# Nanobody variants against the toxin HicA

The target was HicA, the toxin of a bacterial toxin–antitoxin pair, and the binder was a 119-residue nanobody. All structures here were predicted, and every effect on binding was a computational judgment of the modelled interface, not a measurement.

Target sequence: MDKKEIINKLTNNNKNIKYSYFCNIIESFGFVCKRQRGSHRIYSRIGISELINIQNVNGEVKPYQVKQFLYLVNKYNLEE

Starting nanobody: EVQLQESGGGLVQAGGSLRLSCAASGRTSSILDMGWFRQAPGKEREFVAEIWLLYGSTYYADSVKGRFTISRDNAKNTVYLQMNSLKPEDTAVYYCAAAVRFSDSYDYWGQGTQVTVSS

Modelled complex:
């Protein structure tokens, strides 16, 4: 599934997203995990000043964390 | 600071339609999401609909899907709630809300507008 298809799916549904699936998506967009503490991972990417904090909540991520990622995708045009 | 003003509430017969408006003012460029909630007497406030301003994506409570539509104007300062096929159970005070942060909650709320659906 290409980046544009992933973005379209996540913008249409940001609920009940599996933690491992979402982490794989973030990494496929070039983010690197810099720290992991318990249920949290901190991701960063060269050229992007914002960090992404992803929390594993019973195997899923919170909808606002999906929105946060998609905000950066739009701001930095990462779908290319 | 963001200020929200609802309008368009009123009395309508079951099966009828009503359109609510929510005008945002202040630091409106910081708004990420806008939504509608409702509260009937003696009940907890419940989610109705949300629009994510950046992508235009919409989300609805199951109880209103197919009957209610949230939309926005071109300037993204006003959101609307088109309510069709209204039922007495839709009777409530409807609140507009705005989020300016990525969190589980909304940061700003309007004062509410009453919607009353008579049988």
């Amino acid at each position: 599934m290409d980046k544009k298809e992933i973005i379209n799916k996540l913008t249409n549904n940001n609920k009940n997203i599996k933690y491992s699936y979402f982490c794989n998506i973030i990494e496929s967009f070039g983010f690197v995990c810099k720290r992991q503490r318990g249920s949290h991972r901190i991701y960063s990417r060269i050229g992007i000043s914002e960090l992404i904090n992803i929390q594993n909540v019973n195997g899923e991520v919170k909808p606002y964390q999906v929105k946060q990622f998609l905000y950066l995708v739009n701001k930095y045009n990462l779908e290319e | 600071e963001v200020q929200l003003q609802e309008s368009g509430g009123g009395l309508v017969q079951a099966g009828g339609s009503l359109r609510l408006s929510c005008a945002a003012s202040g630091r409106t460029s910081s708004i990420l999401d806008m939504g509608w909630f409702r509260q009937a007497p003696g009940k907890e406030r419940e989610f109705v609909a949300e629009i994510w301003l950046l992508y235009g994506s919409t989300y609805y409570a199951d109880s209103v899907k197919g009957r209610f539509t949230i939309s926005r104007d071109n300037a993204k300062n006003t959101v609307y709630l088109q309510m069709n096929s209204l039922k007495p159970e839709d009777t409530a005070v409807y609140y507009c809300a705005a989020a300016v942060r990525f969190s589980d909650s909304y940061d700003y709320w309007g004062q509410g507008t009453q919607v009353t659906v008579s049988s």

Residues are numbered sequentially along each chain, not by an antibody scheme.

The starting design sat against a mostly helical face of HicA and made most of its contacts through CDR2. The nanobody's Trp52 packed against target Lys67 and Leu70, while its Asp33 (CDR1) and Glu50 (CDR2) formed salt bridges with that same lysine. Further along CDR2, Leu54 lay against target Tyr71 and Asn74, and Tyr55 touched target Thr11 and Leu70 and hydrogen-bonded to the Leu70 backbone. Binder Ser57 and Tyr59 both hydrogen-bonded to the backbone of target Thr11, with Tyr59 also reaching target Asn14. From CDR3, Phe102 covered target Lys67, Gln68 and Tyr71, and Asp104 rested on target Tyr64 and paired with Lys62.

Each variant was built on the best design so far, called the template, and compared with it. All mutations were in the nanobody.

## 1. Trp52→Phe and Tyr59→Ser

Together, these CDR2 mutations gave a predicted gain. Phe52 kept the packing that tryptophan had made against target Lys67 and Leu70, so a smaller ring could still cover these aliphatic surfaces. Ser59 gave up the tyrosine's contacts with target Thr11 and Asn14 and hydrogen-bonded to Lys15, in a target loop. Binder Tyr55 also picked up a contact with target Asn74.

Smaller side chains may have let CDR2 settle more closely, but the gain could not be assigned to either mutation alone. This variant became the template.

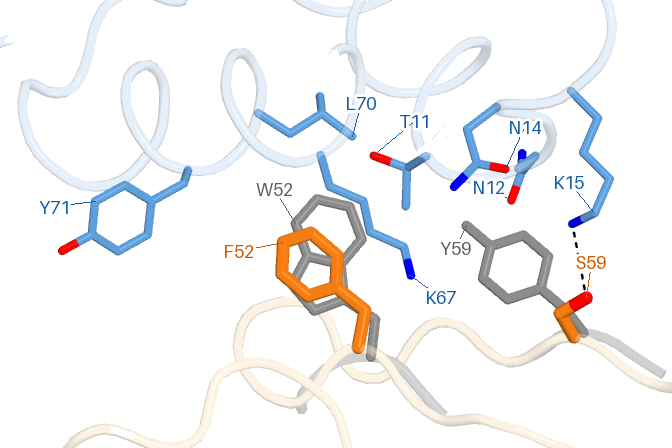
Trp52→Phe and Tyr59→Ser near target Thr11, Asn14, Lys15, Lys67 and Leu70, with old side chains in gray, new ones in orange and target residues in blue. Throughout, dashed lines are the polar contacts of just the one model drawn; the discussion ignores those that don't recur across predictions.

## 2. Asp33→Asn

The predicted effect of this CDR1 mutation was strongly negative. Asp33 had both packed against target Lys67 and formed a salt bridge with it; with asparagine, the nanobody could not be placed reliably on the target. Asparagine is nearly the same shape but neutral, which suggested that a side chain this short depended on its charge and offered little else in compensation. The template kept Asp33.

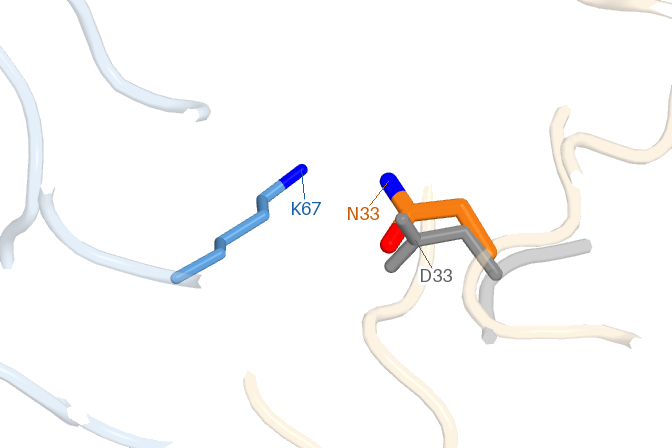
Asp33→Asn beside target Lys67.

## 3. Phe52→Leu

This variant was predicted to bind much more weakly. The template's Phe52 lay across target Lys67 and Leu70, whereas the leucine version had no dependable binding pose. Both tryptophan and phenylalanine had made those contacts, so the site probably wanted a broad, flat ring, which a branched aliphatic side chain cannot supply. Phe52 stayed.

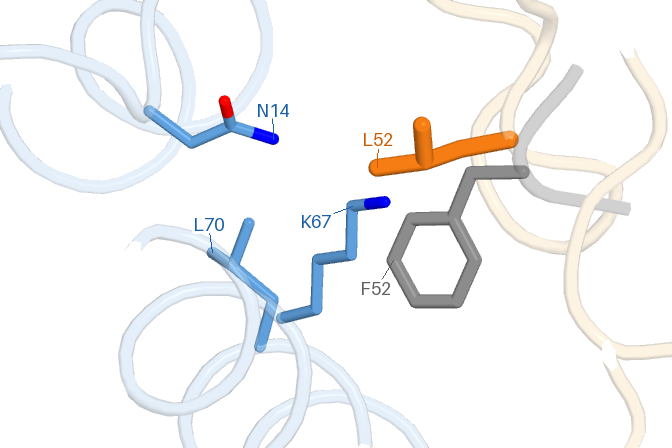
Phe52→Leu with target Asn14, Lys67 and Leu70.

## 4. Asp104→Gly

Removing this CDR3 side chain was predicted to be harmless, though it brought no advantage. In the current template's model, Asp104 packed on target Tyr64 without the Lys62 salt bridge seen at the start. Glycine only grazed Tyr64, so that packing apparently contributed little. The template was left as it was.

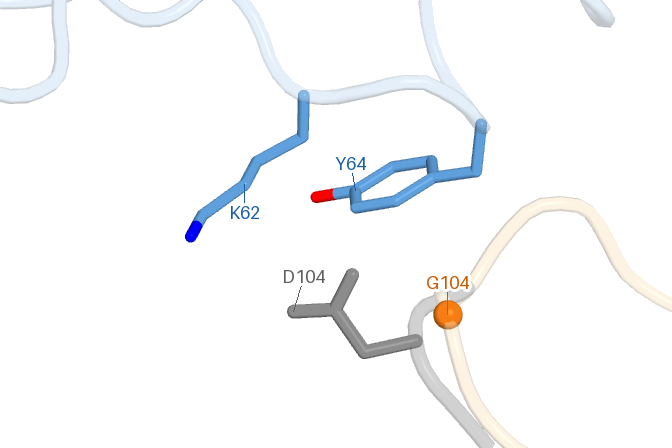
Asp104→Gly near target Lys62 and Tyr64.

## 5. Phe52→Ile and Leu54→Gln

This pair of CDR2 mutations produced a large predicted loss. Phe52 had covered target Lys67 and Leu70, and Leu54 had met target Tyr71 and Asn74; the variant yielded no trustworthy arrangement of the two proteins. Isoleucine removed the ring at 52, as leucine had, while glutamine put a polar amide in place of a hydrophobic contact. Either could have contributed, and neither was kept.

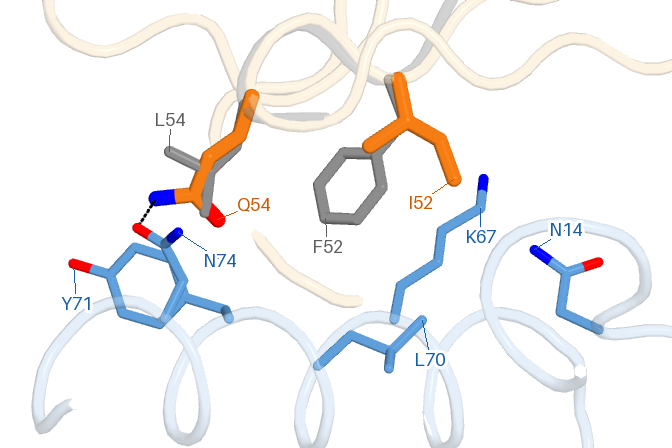
Phe52→Ile and Leu54→Gln with target Lys67, Leu70, Tyr71 and Asn74.

## 6. Tyr55→Met

Methionine at this CDR2 position was expected to hurt badly. Tyr55 had spanned two target helices, touching Thr11 on one and Leu70 and Asn74 on the other, and had hydrogen-bonded to the Leu70 backbone. Without it, the complex was no longer modelled with confidence. Methionine is hydrophobic but has neither a rigid ring nor a hydroxyl, and the site plausibly used both. Tyr55 was retained.

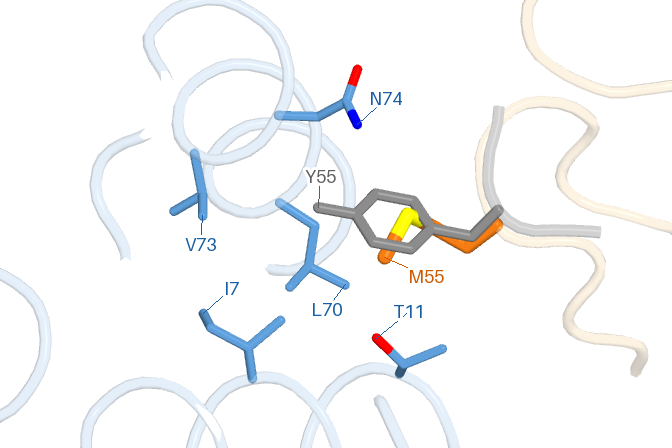
Tyr55→Met among target Ile7, Thr11, Leu70, Val73 and Asn74.

## 7. Leu54→Ile

The isoleucine variant was predicted to bind more tightly. Ile54 packed against target Tyr71 and Asn74, just as leucine had, so the contacts alone did not explain the difference. Isoleucine branches closer to the backbone, which may have improved the fit against the tyrosine ring or steadied CDR2. Ile54 joined Phe52 and Ser59 in the template.

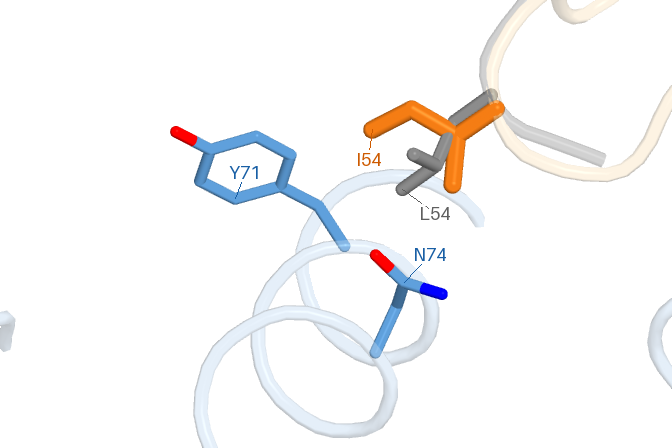
Leu54→Ile against target Tyr71 and Asn74.

## 8. Asp104→Leu

Here the prediction was a large loss. In the updated template, Asp104 packed on target Tyr64 and again formed a salt bridge with Lys62, but the leucine variant found no convincing pose.

Losing the charge was an incomplete explanation, since glycine had been tolerated in the previous template. More likely, a bulky hydrophobic group suited neither this spot beside a lysine nor the shape of CDR3. Asp104 remained.

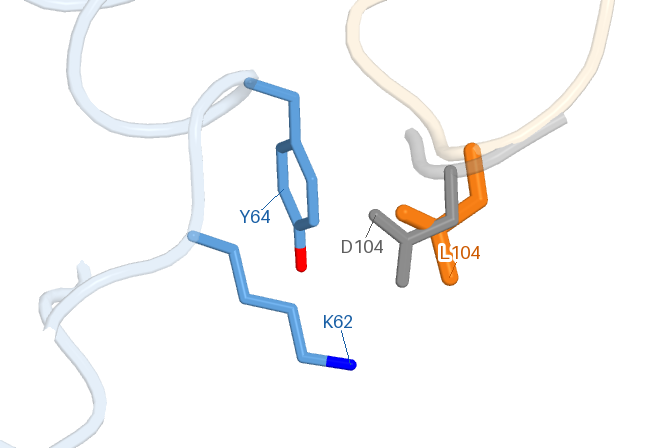
Asp104→Leu near target Lys62 and Tyr64.

## 9. Phe102→Ile

This CDR3 mutation was predicted to be harmful. Ile102 kept the phenylalanine's contacts with target Lys67, Gln68 and Tyr71, and it added packing on Tyr64 and a hydrogen bond from its own backbone to Gln68. Elsewhere, binder Asp33 lost its packing against Lys67.

Touching more of the target did not make a better design. The phenyl ring probably matched this stretch of helix more closely and left the neighbouring contacts undisturbed. The template kept Phe102.

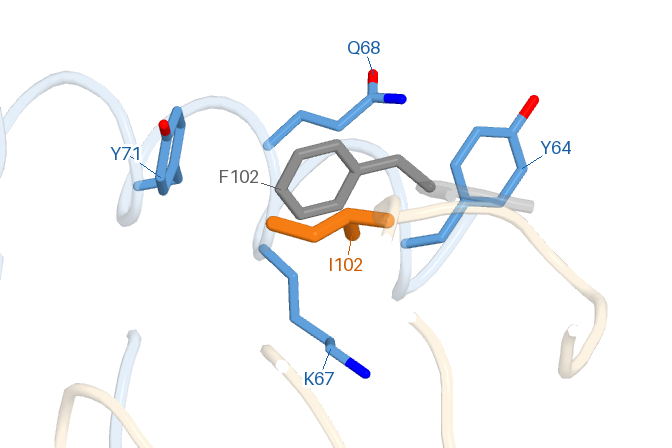
Phe102→Ile with target Tyr64, Lys67, Gln68 and Tyr71.

## 10. Ser59→Thr and Ser103→Asp

The combination was predicted to bind more weakly. In CDR2, Ser59 had hydrogen-bonded to target Lys15, which Thr59 only brushed. In CDR3, position 103 stayed at the fringe of target Tyr64 whether it was serine or aspartate. The missing hydrogen bond was the visible change, perhaps because threonine's methyl group turned the hydroxyl away, but an effect of the new charge at 103 could not be excluded. Both mutations were dropped.

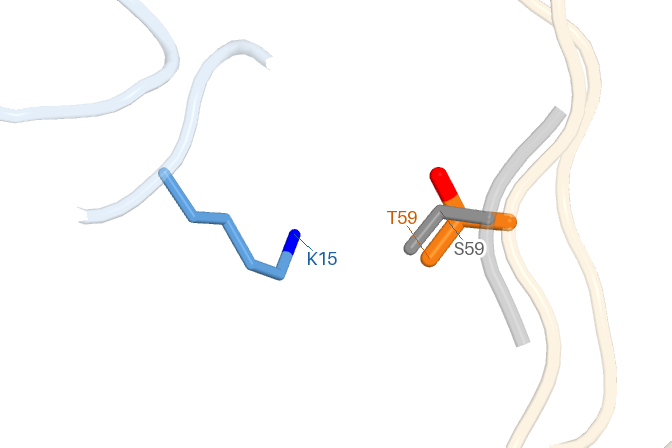
Ser59→Thr beside target Lys15.

## 11. Ile54→Tyr and Ser103→Thr

These mutations, in CDR2 and CDR3, were expected to hurt severely. Ile54 had fitted against target Tyr71 and Asn74, while Ser103 had made only glancing contact with Tyr64. The variant's position on the target was too uncertain to read new contacts from it. A tyrosine may have been too large for a space that suited leucine and isoleucine, although Thr103 was not tested separately. The template was unchanged.

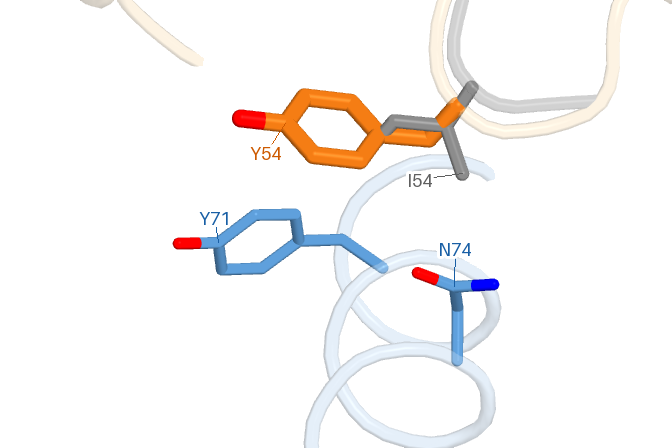
Ile54→Tyr with target Tyr71 and Asn74.

## 12. Tyr106→Phe

The predicted effect of this CDR3 mutation was neutral. Neither residue made a consistent contact with HicA. Removing a hydroxyl away from the interface, while keeping the ring, presumably left the binding surface intact. Tyr106 stayed in the template.

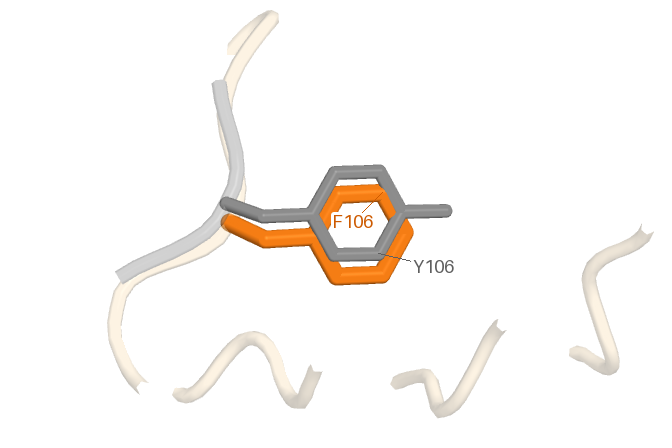
Tyr106→Phe, with no target residue close enough to be drawn.

## 13. Leu53→Trp

Tryptophan at this CDR2 position gave a predicted loss. Like leucine, it had no lasting contact with the target, and the only contact change was that binder Ser57 regained its hydrogen bond to the backbone of target Thr11. That did not account for the result. A large ring between Phe52 and Ile54 might have altered how the loop presented them. Leu53 was kept.

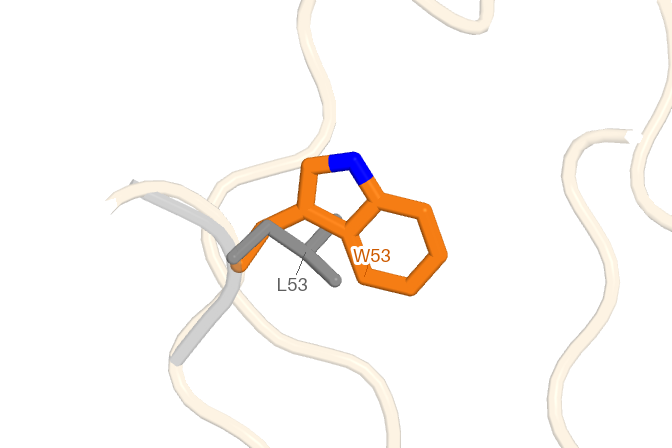
Leu53→Trp, with no target residue within drawing range.

## 14. Phe102→Trp

This CDR3 variant was predicted to bind far more weakly. Trp102 still packed on target Lys67, Gln68 and Tyr71 and extended to Tyr64, but Leu32 in the binder's CDR1 lost the contact it made with Tyr71 in the template.

Both replacements at 102 had now reached Tyr64 while costing a CDR1 contact. The site seemed to select for phenylalanine's particular size and shape, beyond simply being hydrophobic or aromatic. Phe102 remained.

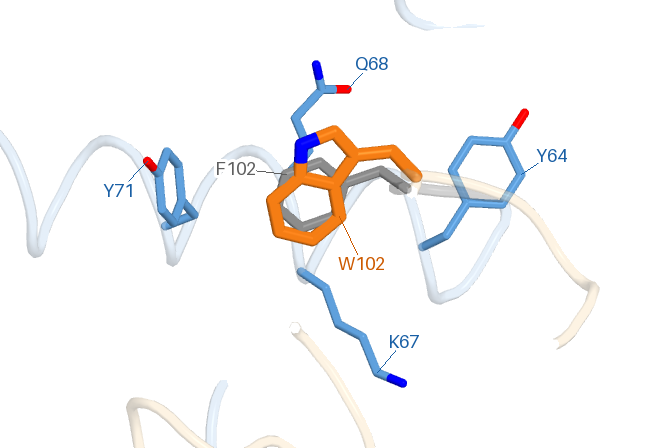
Phe102→Trp against target Tyr64, Lys67, Gln68 and Tyr71.

## 15. Leu32→Asp and Asp33→Pro

Changing these adjacent CDR1 residues was predicted to be very harmful. Leu32 had packed on target Tyr71, and Asp33 had provided packing and a salt bridge at Lys67. No well-defined complex emerged for the variant. Aspartate put a charge where a hydrophobic side chain had met a ring, while proline removed the charge at 33 and restricted the backbone. Their effects could not be separated, and neither was carried forward.

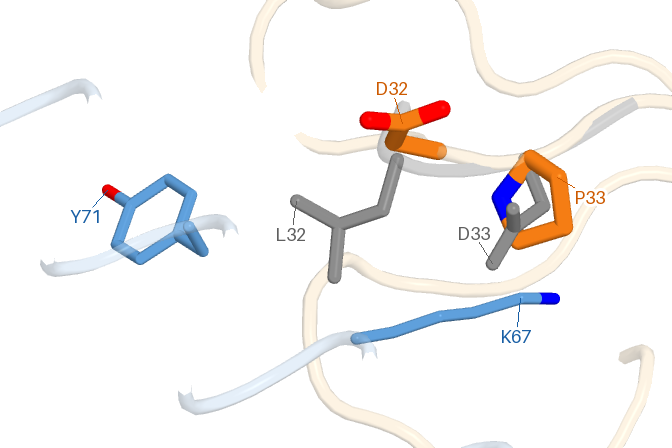
Leu32→Asp and Asp33→Pro near target Lys67 and Tyr71, with the variant laid onto the template's pose.

## 16. Asp33→Tyr

Tyrosine at this CDR1 position was predicted to be helpful. Tyr33 packed against target Lys67 and gave up the salt bridge that aspartate had made.

A lysine offers a long hydrocarbon stem as well as a charged tip, and an aromatic ring can lie along the stem or interact with the cation. With binder Glu50 still pairing with the charge, a ring was plausibly worth more than another carboxylate. This also fitted the asparagine result, where the charge had been removed with no added surface to replace it. Tyr33 entered the template.

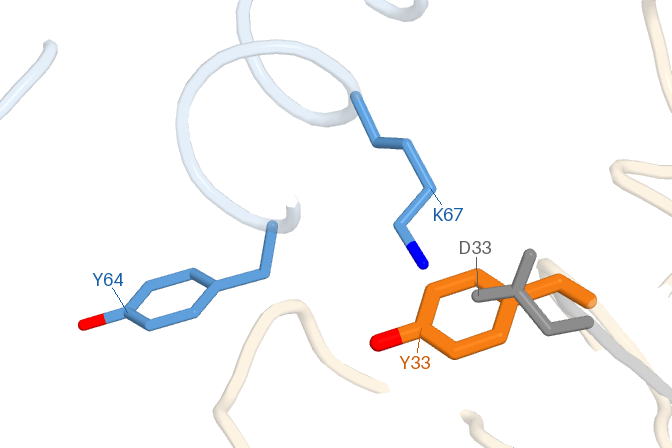
Asp33→Tyr with target Tyr64 and Lys67.

## 17. Tyr55→Trp

The predicted effect of this CDR2 mutation was a large loss. Trp55 still touched target Leu70 and Asn74 and now met Tyr71, but it lacked the tyrosine's contact with Thr11 and its hydrogen bond to the Leu70 backbone. Binder Phe52 also lost its packing on Leu70, and binder Asp104 its packing on Lys62.

The larger ring seemed to shift the interface while no longer bridging the two helices, so aromatic character alone was evidently insufficient. Tyr55 stayed.

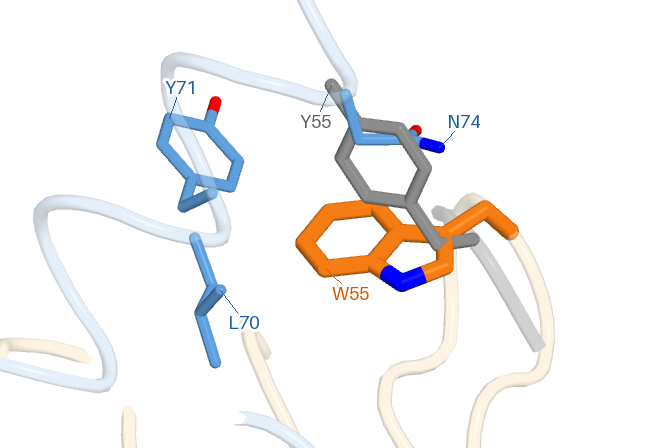
Tyr55→Trp with target Leu70, Tyr71 and Asn74, the template laid onto the variant's pose.

## 18. Tyr55→Leu and Ser103→Val

This variant was predicted to bind much more weakly. The template had Tyr55 against target Thr11, Leu70 and Asn74 and Ser103 at the edge of Tyr64; the variant could not be positioned with any certainty. Leucine, like methionine, lacks the ring and hydroxyl, so it was a likely contributor, but Val103 may also have disturbed CDR3. Neither mutation was adopted.

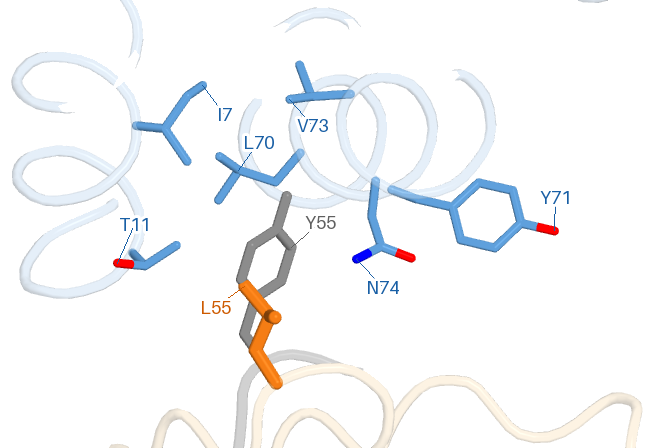
Tyr55→Leu among target Thr11, Leu70, Tyr71 and Asn74, with the variant laid onto the template's pose.

## 19. Ser57→Lys and Ser103→Trp

Enlarging these serines, in CDR2 and CDR3, had a strongly negative predicted effect. Ser57 had sat against target Thr11, and Ser103 had hardly reached Tyr64. The modelling gave no reliable pose for the variant. Either larger side chain could have crowded the interface, and Lys57 also added positive charge facing a lysine-bearing surface. The cause was unresolved, and both serines were kept.

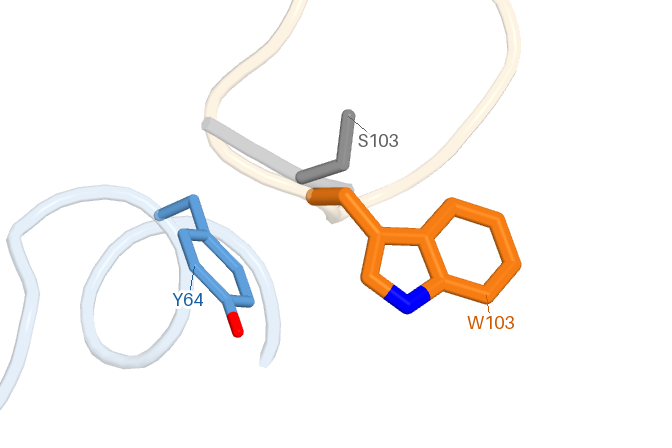
Ser103→Trp near target Tyr64, with the variant laid onto the template's pose.

## The resulting design

The best design was variant 16, carrying Asp33→Tyr, Trp52→Phe, Leu54→Ile and Tyr59→Ser. It was predicted to bind much more tightly than the starting nanobody, although confidence in its modelled interface was only moderate.

Final nanobody: EVQLQESGGGLVQAGGSLRLSCAASGRTSSILYMGWFRQAPGKEREFVAEIFLIYGSTSYADSVKGRFTISRDNAKNTVYLQMNSLKPEDTAVYYCAAAVRFSDSYDYWGQGTQVTVSS

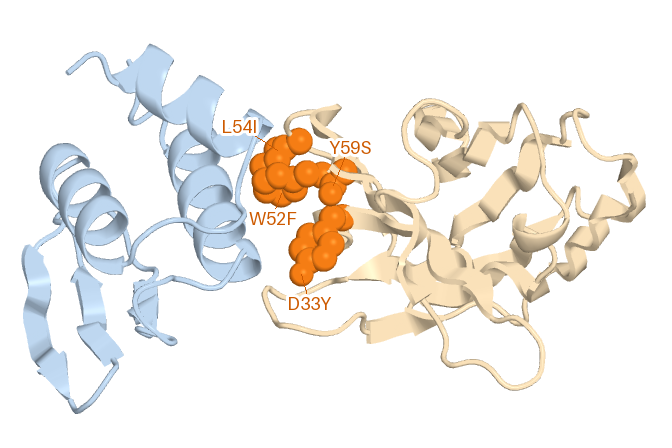
The whole final complex, with HicA in pale blue, the nanobody in pale orange and the side chains that differ from the start as orange spheres.

## What the predictions favored for HicA

The interface centred on target Lys67, Leu70 and Tyr71. The predictions favored surrounding Lys67 with aromatic rings, from binder Tyr33, Phe52 and Phe102, alongside a salt bridge from Glu50, which was never varied. Position 52 appeared to need a ring, and 102 did best with phenylalanine specifically. Target Tyr71 was met by compact hydrophobic side chains, Leu32 and Ile54, with isoleucine preferred over leucine at 54. Binder Tyr55 outperformed every replacement tried, probably because it both bridged target Thr11 and Leu70 and hydrogen-bonded to the target backbone.

At the edges, the best design used small polar residues: Ser57 against target Thr11, Ser59 bonded to Lys15, and Asp104 beside Lys62 and Tyr64, where glycine was also tolerated. Every variant that changed Ser103 fared worse, but each carried another mutation, so its own requirement remained unknown.

The predictions argued against aliphatic side chains at binder positions 52, 55 and 102, tryptophan at 53, 55 or 102, asparagine at 33 and leucine at 104. They favored side chains that fitted this helical face while preserving their neighbours' contacts, over those that merely touched more of it.